# Mutating a minibinder against an alpha/beta hydrolase

The target is an alpha/beta hydrolase family protein from Eubacteriales.

Target sequence: MKLCVIFPGIGYHCEKPLLYYSAKLAKSKGYDVIPLKFSGFDNSTKGNEEKMSAAAAHALEQAEAQLTDTDFSKYEKIVFIGKSIGTIACLAYRERYGTNASCILLTPLAMTFESLSHRCTAFHGTADQWADTEAIRKLCIKHLVPLHEYENANHSLETGDTFTDIRTLLDVTEKIADLL

Starting binder sequence: MSEEDLENIREALDKIPKRIKGPFSYIIEPVPVGGKIIPLGVVSYRKDGLYNFWVAVGRYVTEEPIKAKTLEEGREKMFEYLKEAFSKLLAEQ

Predicted starting complex, target first:
């Protein structure tokens, strides 16, 4: 049996394009899928390190509550897909519980790499206002985390050009398929 | 660090230009040094008309990107960094 757990962002819930198609793709490959839901975040959280640290802890608590009855031992393959704050939560969860999961990091933050980042793959937009491209490049190579970049893409991996954004979504989804 | 180790580092670096594709590349190359296989990590990108490289081996990563006008200059600068970084790694063991 195979399991995919999706750790969303603030406002970027599991019905948003990146996570919607990731869930659909994982189901098509025979995964059980658990789409987590996070709530209770302040609108001023992004851009404030103390609020981001507290928000990450809050996201981890919500993940723990939603996963408390999940028996990971029945799965031979486990994949976590994190989006933004969800990348922080998924690595923190994996480390705390020793879950044998590989992780897909959609728009990670510098704070994401405060947890062990073995068996991770990262996806970054070069116009992401919340994650400095130079810092993400340095962190990914330091920790041997494969990194895919999307030129001029923001924190949703979008440029604002509809056709470009659909092509980016396809490219990301194809690369996720190779990781599943 | 042996002369064989230095030759292996240079051979690994000689492969980097062939693996650079487009404006951004993420490269891992295995390097035999000190009787071990140590991964060499290179992020390569273009900025302001220059090649830029982040270089990592073990716990060491460049403090700032290495900048070069040509890939050949970049290899030479990366080689000088790697000689120091691998020497530190071997001294820690």
């Amino acid at each position: 049996m195979k399991l995919c757990v999706i750790f969303p962002g603030i406002g970027y819930h599991c019905e948003k394009p990146l996570l919607y198609y990731s869930a659909k793709l994982a189901k098509s490959k025979g995964y059980d899928v658990i789409p987590l839901k996070f709530s209770g975040f302040d609108n001023s959280t992004k851009g404030n390190e103390e609020k981001m640290s507290a928000a990450a802890a809050h996201a981890l608590e919500q993940a723990e509550a939603q996963l408390t009855d999940t028996d990971f031992s029945k799965y031979e393959k486990i994949v976590f897909i994190g989006k933004s704050i969800g990348t922080i939560a998924c690595l923190a969860y994996r480390e705390r519980y020793g879950t044998n999961a590989s992780c897909i990091l959609l728009t990670p933050l510098a704070m994401t790499f405060e947890s062990l980042s073995h068996r991770c793959t990262a996806f970054h937009g070069t116009a992401d206002q919340w994650a400095d491209t130079e810092a993400i490049r340095k962190l990914c190579i330091k920790h041997l985390v494969p990194l895919h970049e999307y030129e001029n893409a923001n924190h949703s991996l979008e440029t604002g050009d509809t056709f470009t954004d659909i092509r980016t979504l396809l490219d990301v989804t194809e690369k996720i398929a190779d990781l599943l | 660090m042996s002369e064989e180790d230095l030759e292996n580092i240079r051979e690994a670096l000689d492969k980097i230009p062939k693996r650079i594709k487009g404006p951004f590349s993420y490269i891992i190359e295995p390097v035999p040094v000190g009787g071990k296989i140590i991964p060499l990590g290179v992020v390569s990108y273009r900025k302001d008309g220059l090649y830029n490289f982040w270089v990592a081996v073990g716990r060491y990563v460049t403090e700032e990107p290495i900048k070069a006008k040509t890939l050949e200059e970049g290899r030479e600068k990366m080689f000088e960094y790697l000689k120091e970084a691998f020497s530190k790694l071997l001294a820690e063991q």

All structures and outcomes described here come from computational prediction, and none has been measured.

## F24->Y / I28->G / V42->L

This mutant comes out far behind the starting design, the first reference, in the prediction. In the binder's first strand, F24 rests against target R137, L147 and E149, while binder I28 and V42 only graze target I141. Tyrosine adds a hydroxyl that may fit poorly, and glycine may loosen the strand. No reliable complex is modelled, so the cause remains open.

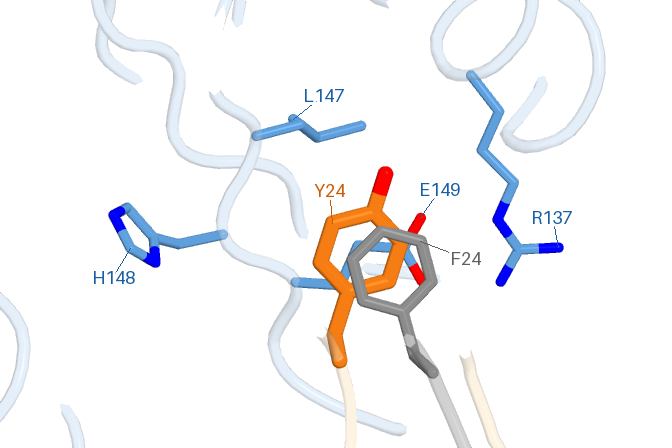
F24->Y beside target R137, L147 and E149, with the old side chain gray, the new one orange and target residues blue. Each close-up shows one of several predicted models, with close polar atoms joined by dashes; only those that persist from model to model count as bonds in the text.

## Y26->R / R59->F / P65->N

Computed binding goes down sharply. Binder Y26, also in the first strand, lies against target C140, I141, V145, P146 and L147 and hydrogen bonds to the backbone of C140 and V145. A flexible, charged arginine seems a poor match for this largely nonpolar patch. The other two mutations alter peripheral loop residues, and the mutant has no dependable placement.

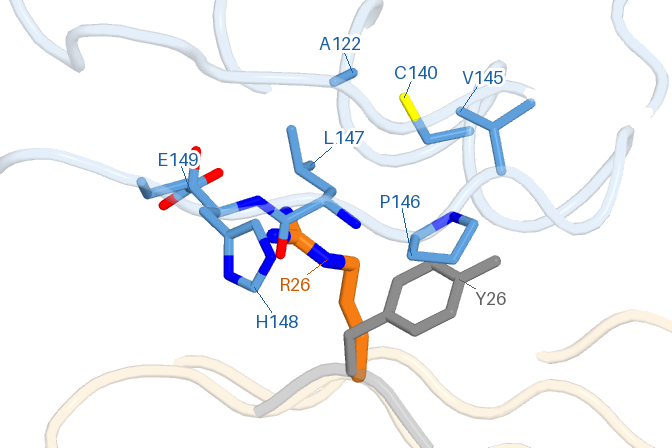
Y26->R, laid onto the earlier pose, near target C140, V145, P146 and L147.

## Y26->P / W54->F / R75->K

These mutations are predicted to impair binding severely, leaving the binder's position uncertain. Proline removes the aromatic ring at 26 and suits strands poorly. In the binder's third strand, W54 lies along target R137 and K138 and hydrogen bonds to E134, a bond that phenylalanine's side chain cannot make. Binder R75 has no lasting contact to lose.

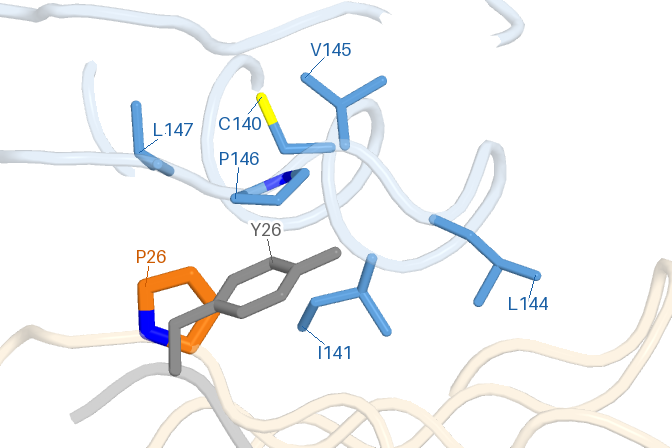
Y26->P with target C140, I141 and L144 through L147.

## P17->V / V43->I / S44->A

The mutant comes out ahead in the prediction and becomes the reference. Of these binder positions, only 43, in the second strand, consistently touches the target. Isoleucine meets target R137 and I141 as valine did, and its extra carbon may fill the space better. Binder W54 now also leans on target E134, while Y26 loses its contact and hydrogen bond with target C140. V17 and A44 could help by stabilizing the fold, so no single mutation can take the credit.

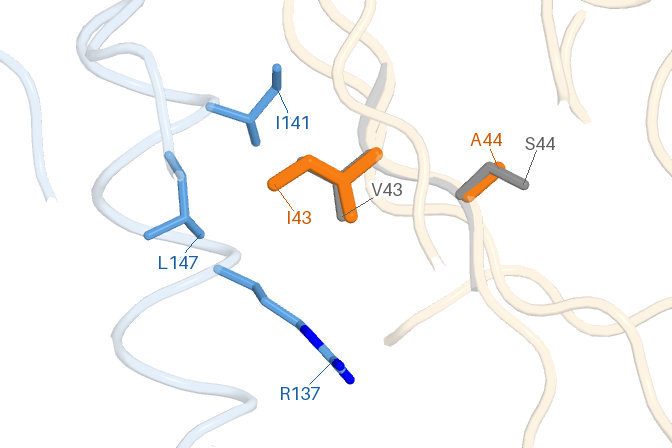
V43->I and S44->A near target R137, I141 and L147.

## Y26->K / I38->S / E63->D

Computed binding falls far below the reference, and no credible complex emerges. Lysine puts a charge where binder Y26 covers target I141 and V145 through L147, probably an unfavorable exchange. Binder loop residue E63 bonds to target K138 through its backbone, which aspartate could in principle still do. Binder I38 has no regular target partner.

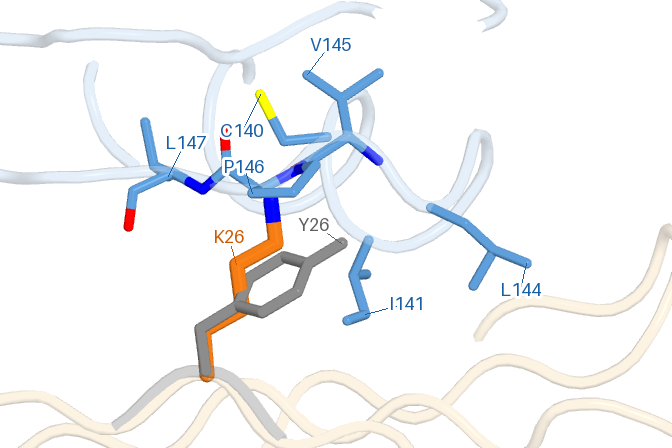
Y26->K, laid onto the earlier pose, by target I141, V145, P146 and L147.

## A56->E / T62->E / E63->V

A large drop in binding is predicted. Binder A56, in the third strand, sits against target I141, where glutamate would bring both bulk and charge to a hydrophobic contact. Binder T62 and E63 lie by target K138, but the added glutamate at 62 does not rescue the mutant, which cannot be placed with any certainty.

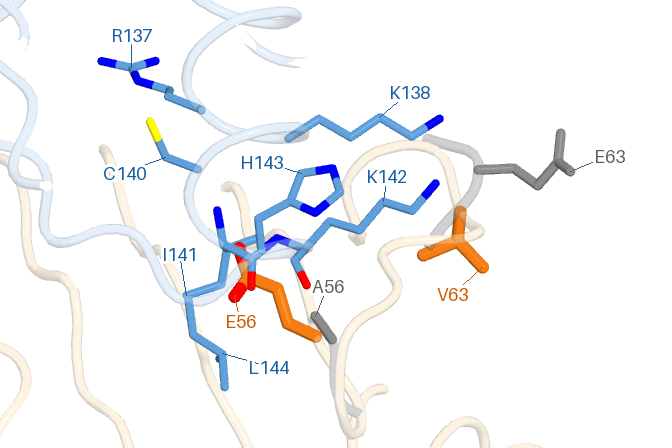
A56->E and E63->V, laid onto the earlier pose, near target K138, I141 and K142.

## Y26->W / I43->L / G58->N

In the prediction, this mutant finishes far behind and finds no convincing binding mode. Tryptophan is bulkier than binder Y26, and leucine branches differently from binder I43, so either might fit badly around target I141 despite similar chemistry. Binder G58, at the margin near target K142, may also give its loop a flexibility that asparagine lacks.

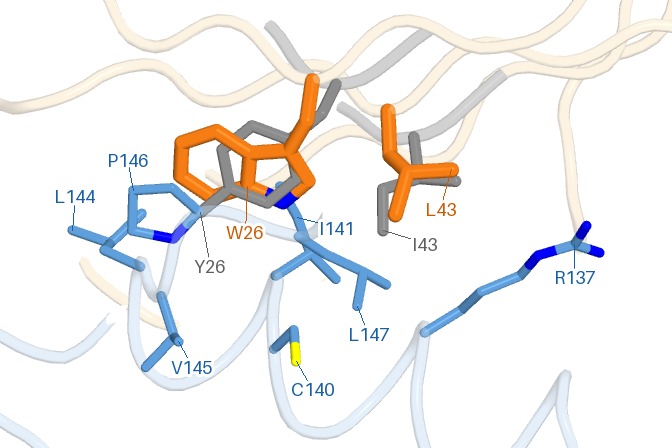
Y26->W and I43->L with target R137, I141 and L144 through L147.

## V42->Y / W54->K / T62->Y

Computed binding goes down steeply. Lysine replaces the broad ring of binder W54 with a positive charge beside target R137 and K138, which may repel it. The new tyrosines occupy binder positions that only brushed target I141 and K138. Their new contacts are unknown because the modelled complex is unreliable.

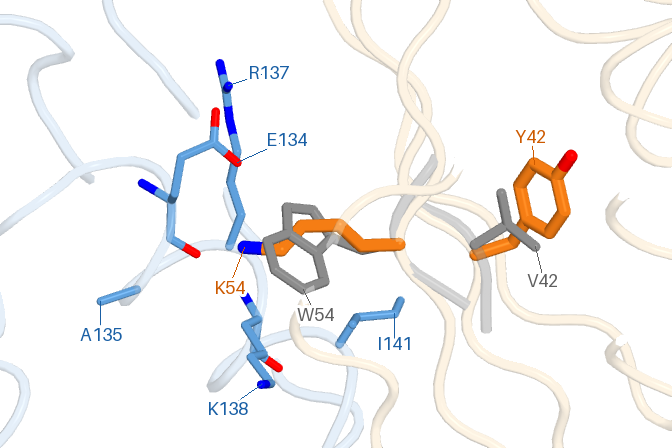
W54->K and V42->Y, laid onto the earlier pose, near target E134, R137, K138 and I141.

## W54->Y / V61->I / E63->A

This combination is predicted to impair binding greatly, although much of the interface survives. Binder Y54 still hydrogen bonds to target E134 and touches K138, but loses R137. In the binder's loop, V61 touches target K138 and K142, whereas I61 keeps only K138. Binder A63 retains the backbone bond to target K138, and Y26 regains target C140. Thinner coverage of the target helix may explain the decline.

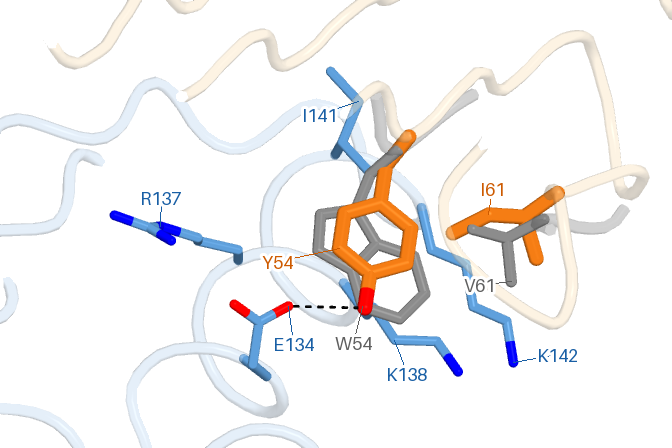
W54->Y and V61->I beside target E134, R137, K138 and K142.

## F24->I / W54->Y / E63->D

The mutant comes out far behind in the prediction and binds the modelled target in a different arrangement. Binder I24 touches target E149 and forms a backbone-to-backbone hydrogen bond with it, but gives up R137 and L147. Binder Y54 and D63 no longer engage the target consistently. The larger rings at 24 and 54 may help hold the original orientation.

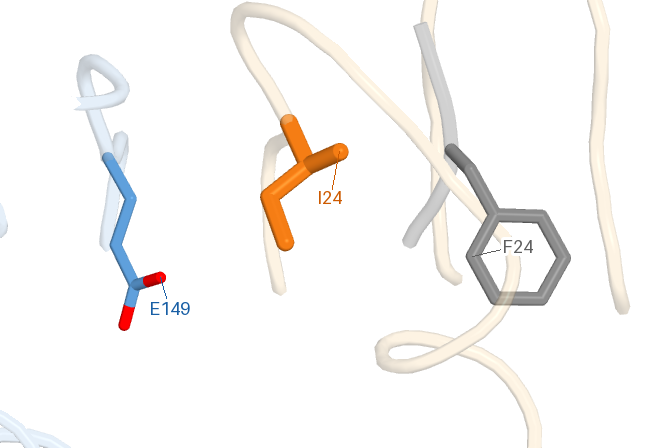
F24->I by target E149, with the old binder laid onto the new pose.

## S25->N / I28->V / P32->N

Computed binding goes up, and this mutant becomes the reference. All three mutations lie in the binder's first strand. I28 had rested on target L144, which the shorter valine only skims, and positions 25 and 32 make no sustained contact before or after. These contacts do not explain the gain. Replacing proline might allow a more regular strand, but that mutation is not tested alone.

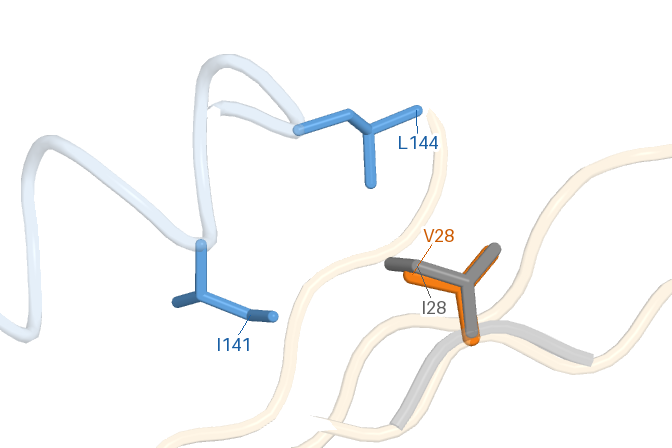
I28->V near target I141 and L144.

## F24->Y / I43->V / K47->P

The prediction puts this mutant far behind, without a trustworthy complex. Proline removes the salt bridge between binder K47 and target E134 and may distort the second strand. Binder F24 again gains a hydroxyl near target L147. Valine at 43 was compatible with the starting interface, which makes the other two mutations likelier causes.

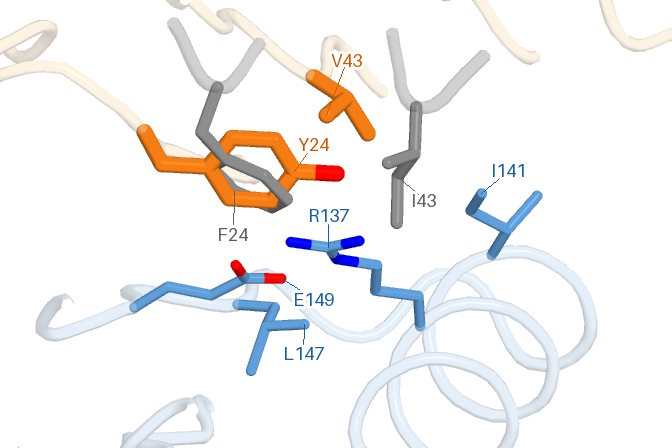
F24->Y and I43->V with target R137, I141, L147 and E149.

## F24->L / G41->R / T62->L

Binding is predicted to suffer heavily, and the binder has no settled position. Leucine keeps binder position 24 hydrophobic but lacks the flat ring that spans target R137, L147 and E149. Binder G41 lies close to target I141 and L144, where arginine may be too large. Binder T62 has only slight contact with target K138.

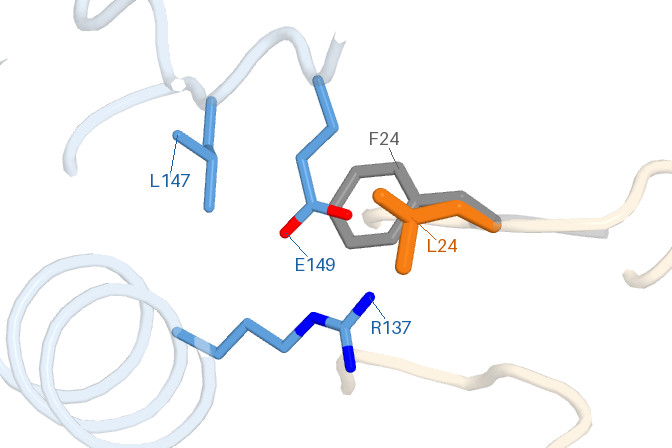
F24->L, laid onto the earlier pose, beside target R137, L147 and E149.

## K18->P / Y26->F / W54->F

Computed binding goes down, though less drastically. Binder F26 keeps target I141 and V145 through L147 and adds C140, but loses the hydrogen bonds that Y26 now makes to the target backbone at L144 and V145. Binder F54 likewise still touches target E134, R137 and K138 but loses the hydrogen bond to E134. This suggests that the polar groups on both rings contribute, although P18, away from the target, could also disturb the binder's first helix.

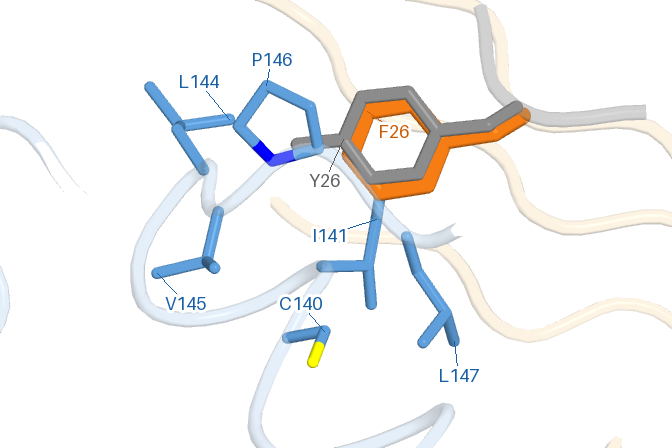
Y26->F with target C140, I141 and L144 through L147.

## F24->W / Y26->E / E63->K

This mutant trails far behind in the prediction, with no reliable placement. Glutamate at binder position 26 would face nonpolar side chains and backbone carbonyls around target V145, poor partners for a negative charge. Binder W24 may crowd target L147, and binder K63 brings a like charge toward target K138.

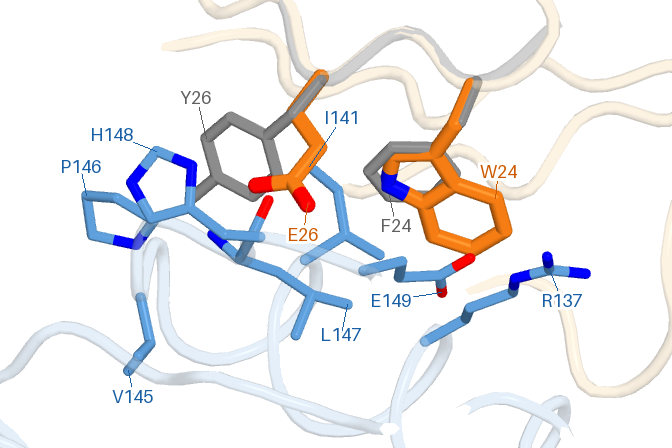
Y26->E and F24->W, laid onto the earlier pose, near target R137, I141, L147 and E149.

## Y26->E / A56->M / V61->I

Computed binding again drops sharply, and the complex is poorly defined. Glutamate once more removes the ring of binder Y26. Methionine is nonpolar but may overfill the space between binder position 56 and target I141, while I61 enlarges the binder's contact residue at target K138 and K142.

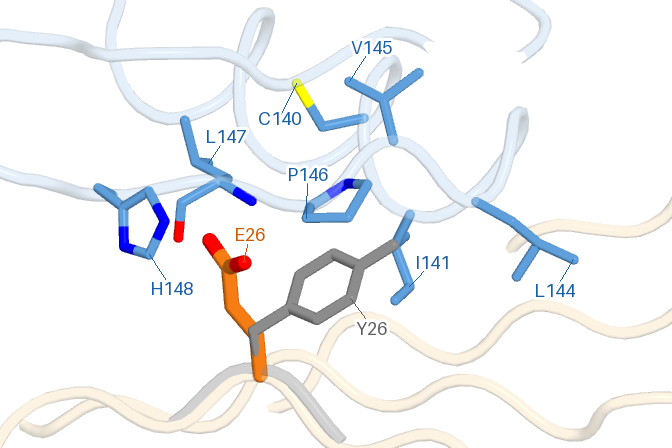
Y26->E, laid onto the earlier pose, by target I141 and L144 through L147.

## V42->W / A56->E / V61->K

The mutations are predicted to impair binding severely. Binder E56 would press a charge against target I141, and binder K61 would sit beside the like charges of target K138 and K142. W42 adds bulk at a marginal binder position. With no dependable model of the complex, these explanations remain tentative.

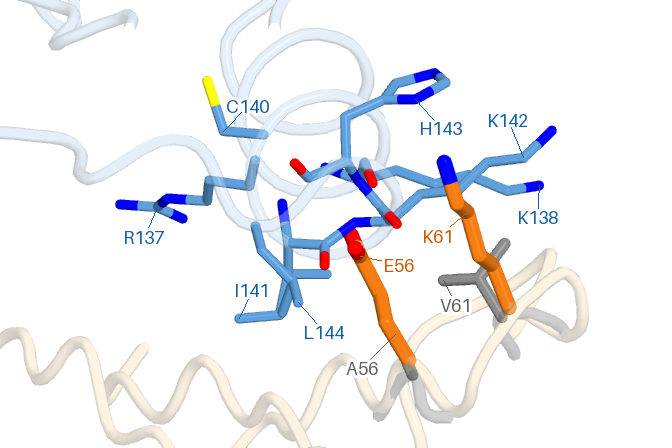
V61->K and A56->E, laid onto the earlier pose, near target K138, I141 and K142.

## G41->L / I43->K / V61->I

The mutant comes out far behind in the prediction and lacks a well-defined binding mode. Lysine at binder position 43 would trade a hydrophobic contact with target I141 for a positive charge next to target R137. Binder L41 may crowd target I141 and L144, and I61 again alters the loop beside target K138.

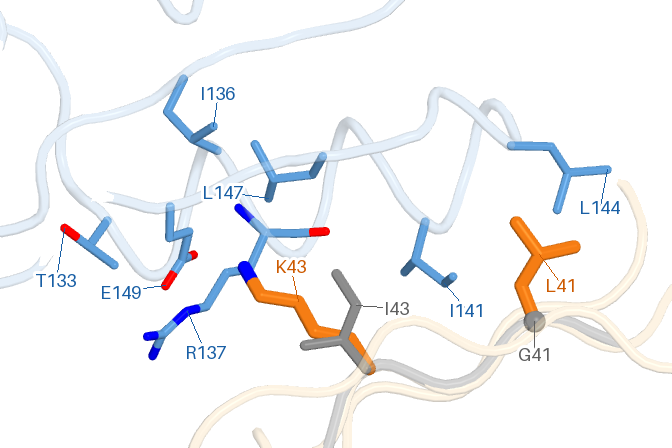
I43->K and G41->L, laid onto the earlier pose, near target R137, I141 and L144.

## The final design

The best design carries P17->V / V43->I / S44->A and S25->N / I28->V / P32->N. Its computed binding is far better than the starting design's, and its interface is predicted with confidence.

Final binder sequence: MSEEDLENIREALDKIVKRIKGPFNYIVEPVNVGGKIIPLGVIAYRKDGLYNFWVAVGRYVTEEPIKAKTLEEGREKMFEYLKEAFSKLLAEQ

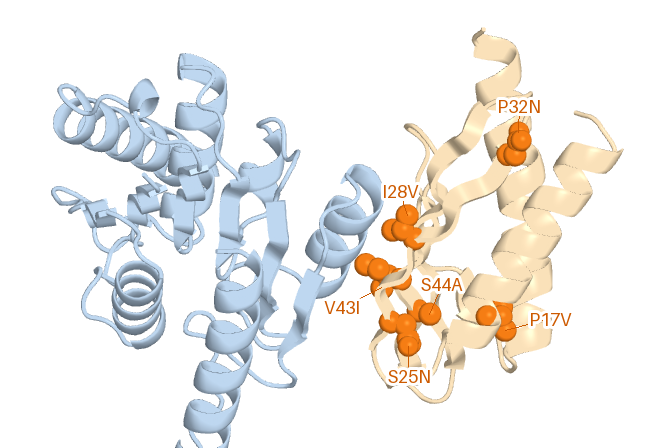
The final complex, with the target pale blue, the binder pale orange and side chains that differ from the start as orange spheres.

## What this target wants from a binder

The predictions favor a sheet that covers the target helix from E134 to K142 and the following loop and strand through E149. Three aromatic binder residues appear central. F24 spans target R137, L147 and E149; Y26 covers the nonpolar patch from I141 to L147 and bonds to its backbone; and W54 lies along R137 and K138 while bonding to E134. Every mutant that changes one of these fares worse, though always with other mutations present.

Around them, the favored binder has compact nonpolar side chains: I43 and A56 against target I141, V61 against K138 and K142, and P39 against L144. Binder Y45 and K47, unchanged in the best design, supply a hydrogen bond and a salt bridge to target E134, and the backbone at 63 bonds to target K138.

The predictions argue against charges at binder positions 26, 43 and 56, positive charges facing target R137, K138 and K142, and added bulk at 41, 56 and 61. Both predicted gains leave the aromatic residues intact and pair a one-carbon adjustment at the interface with mutations that make no steady contact with the target.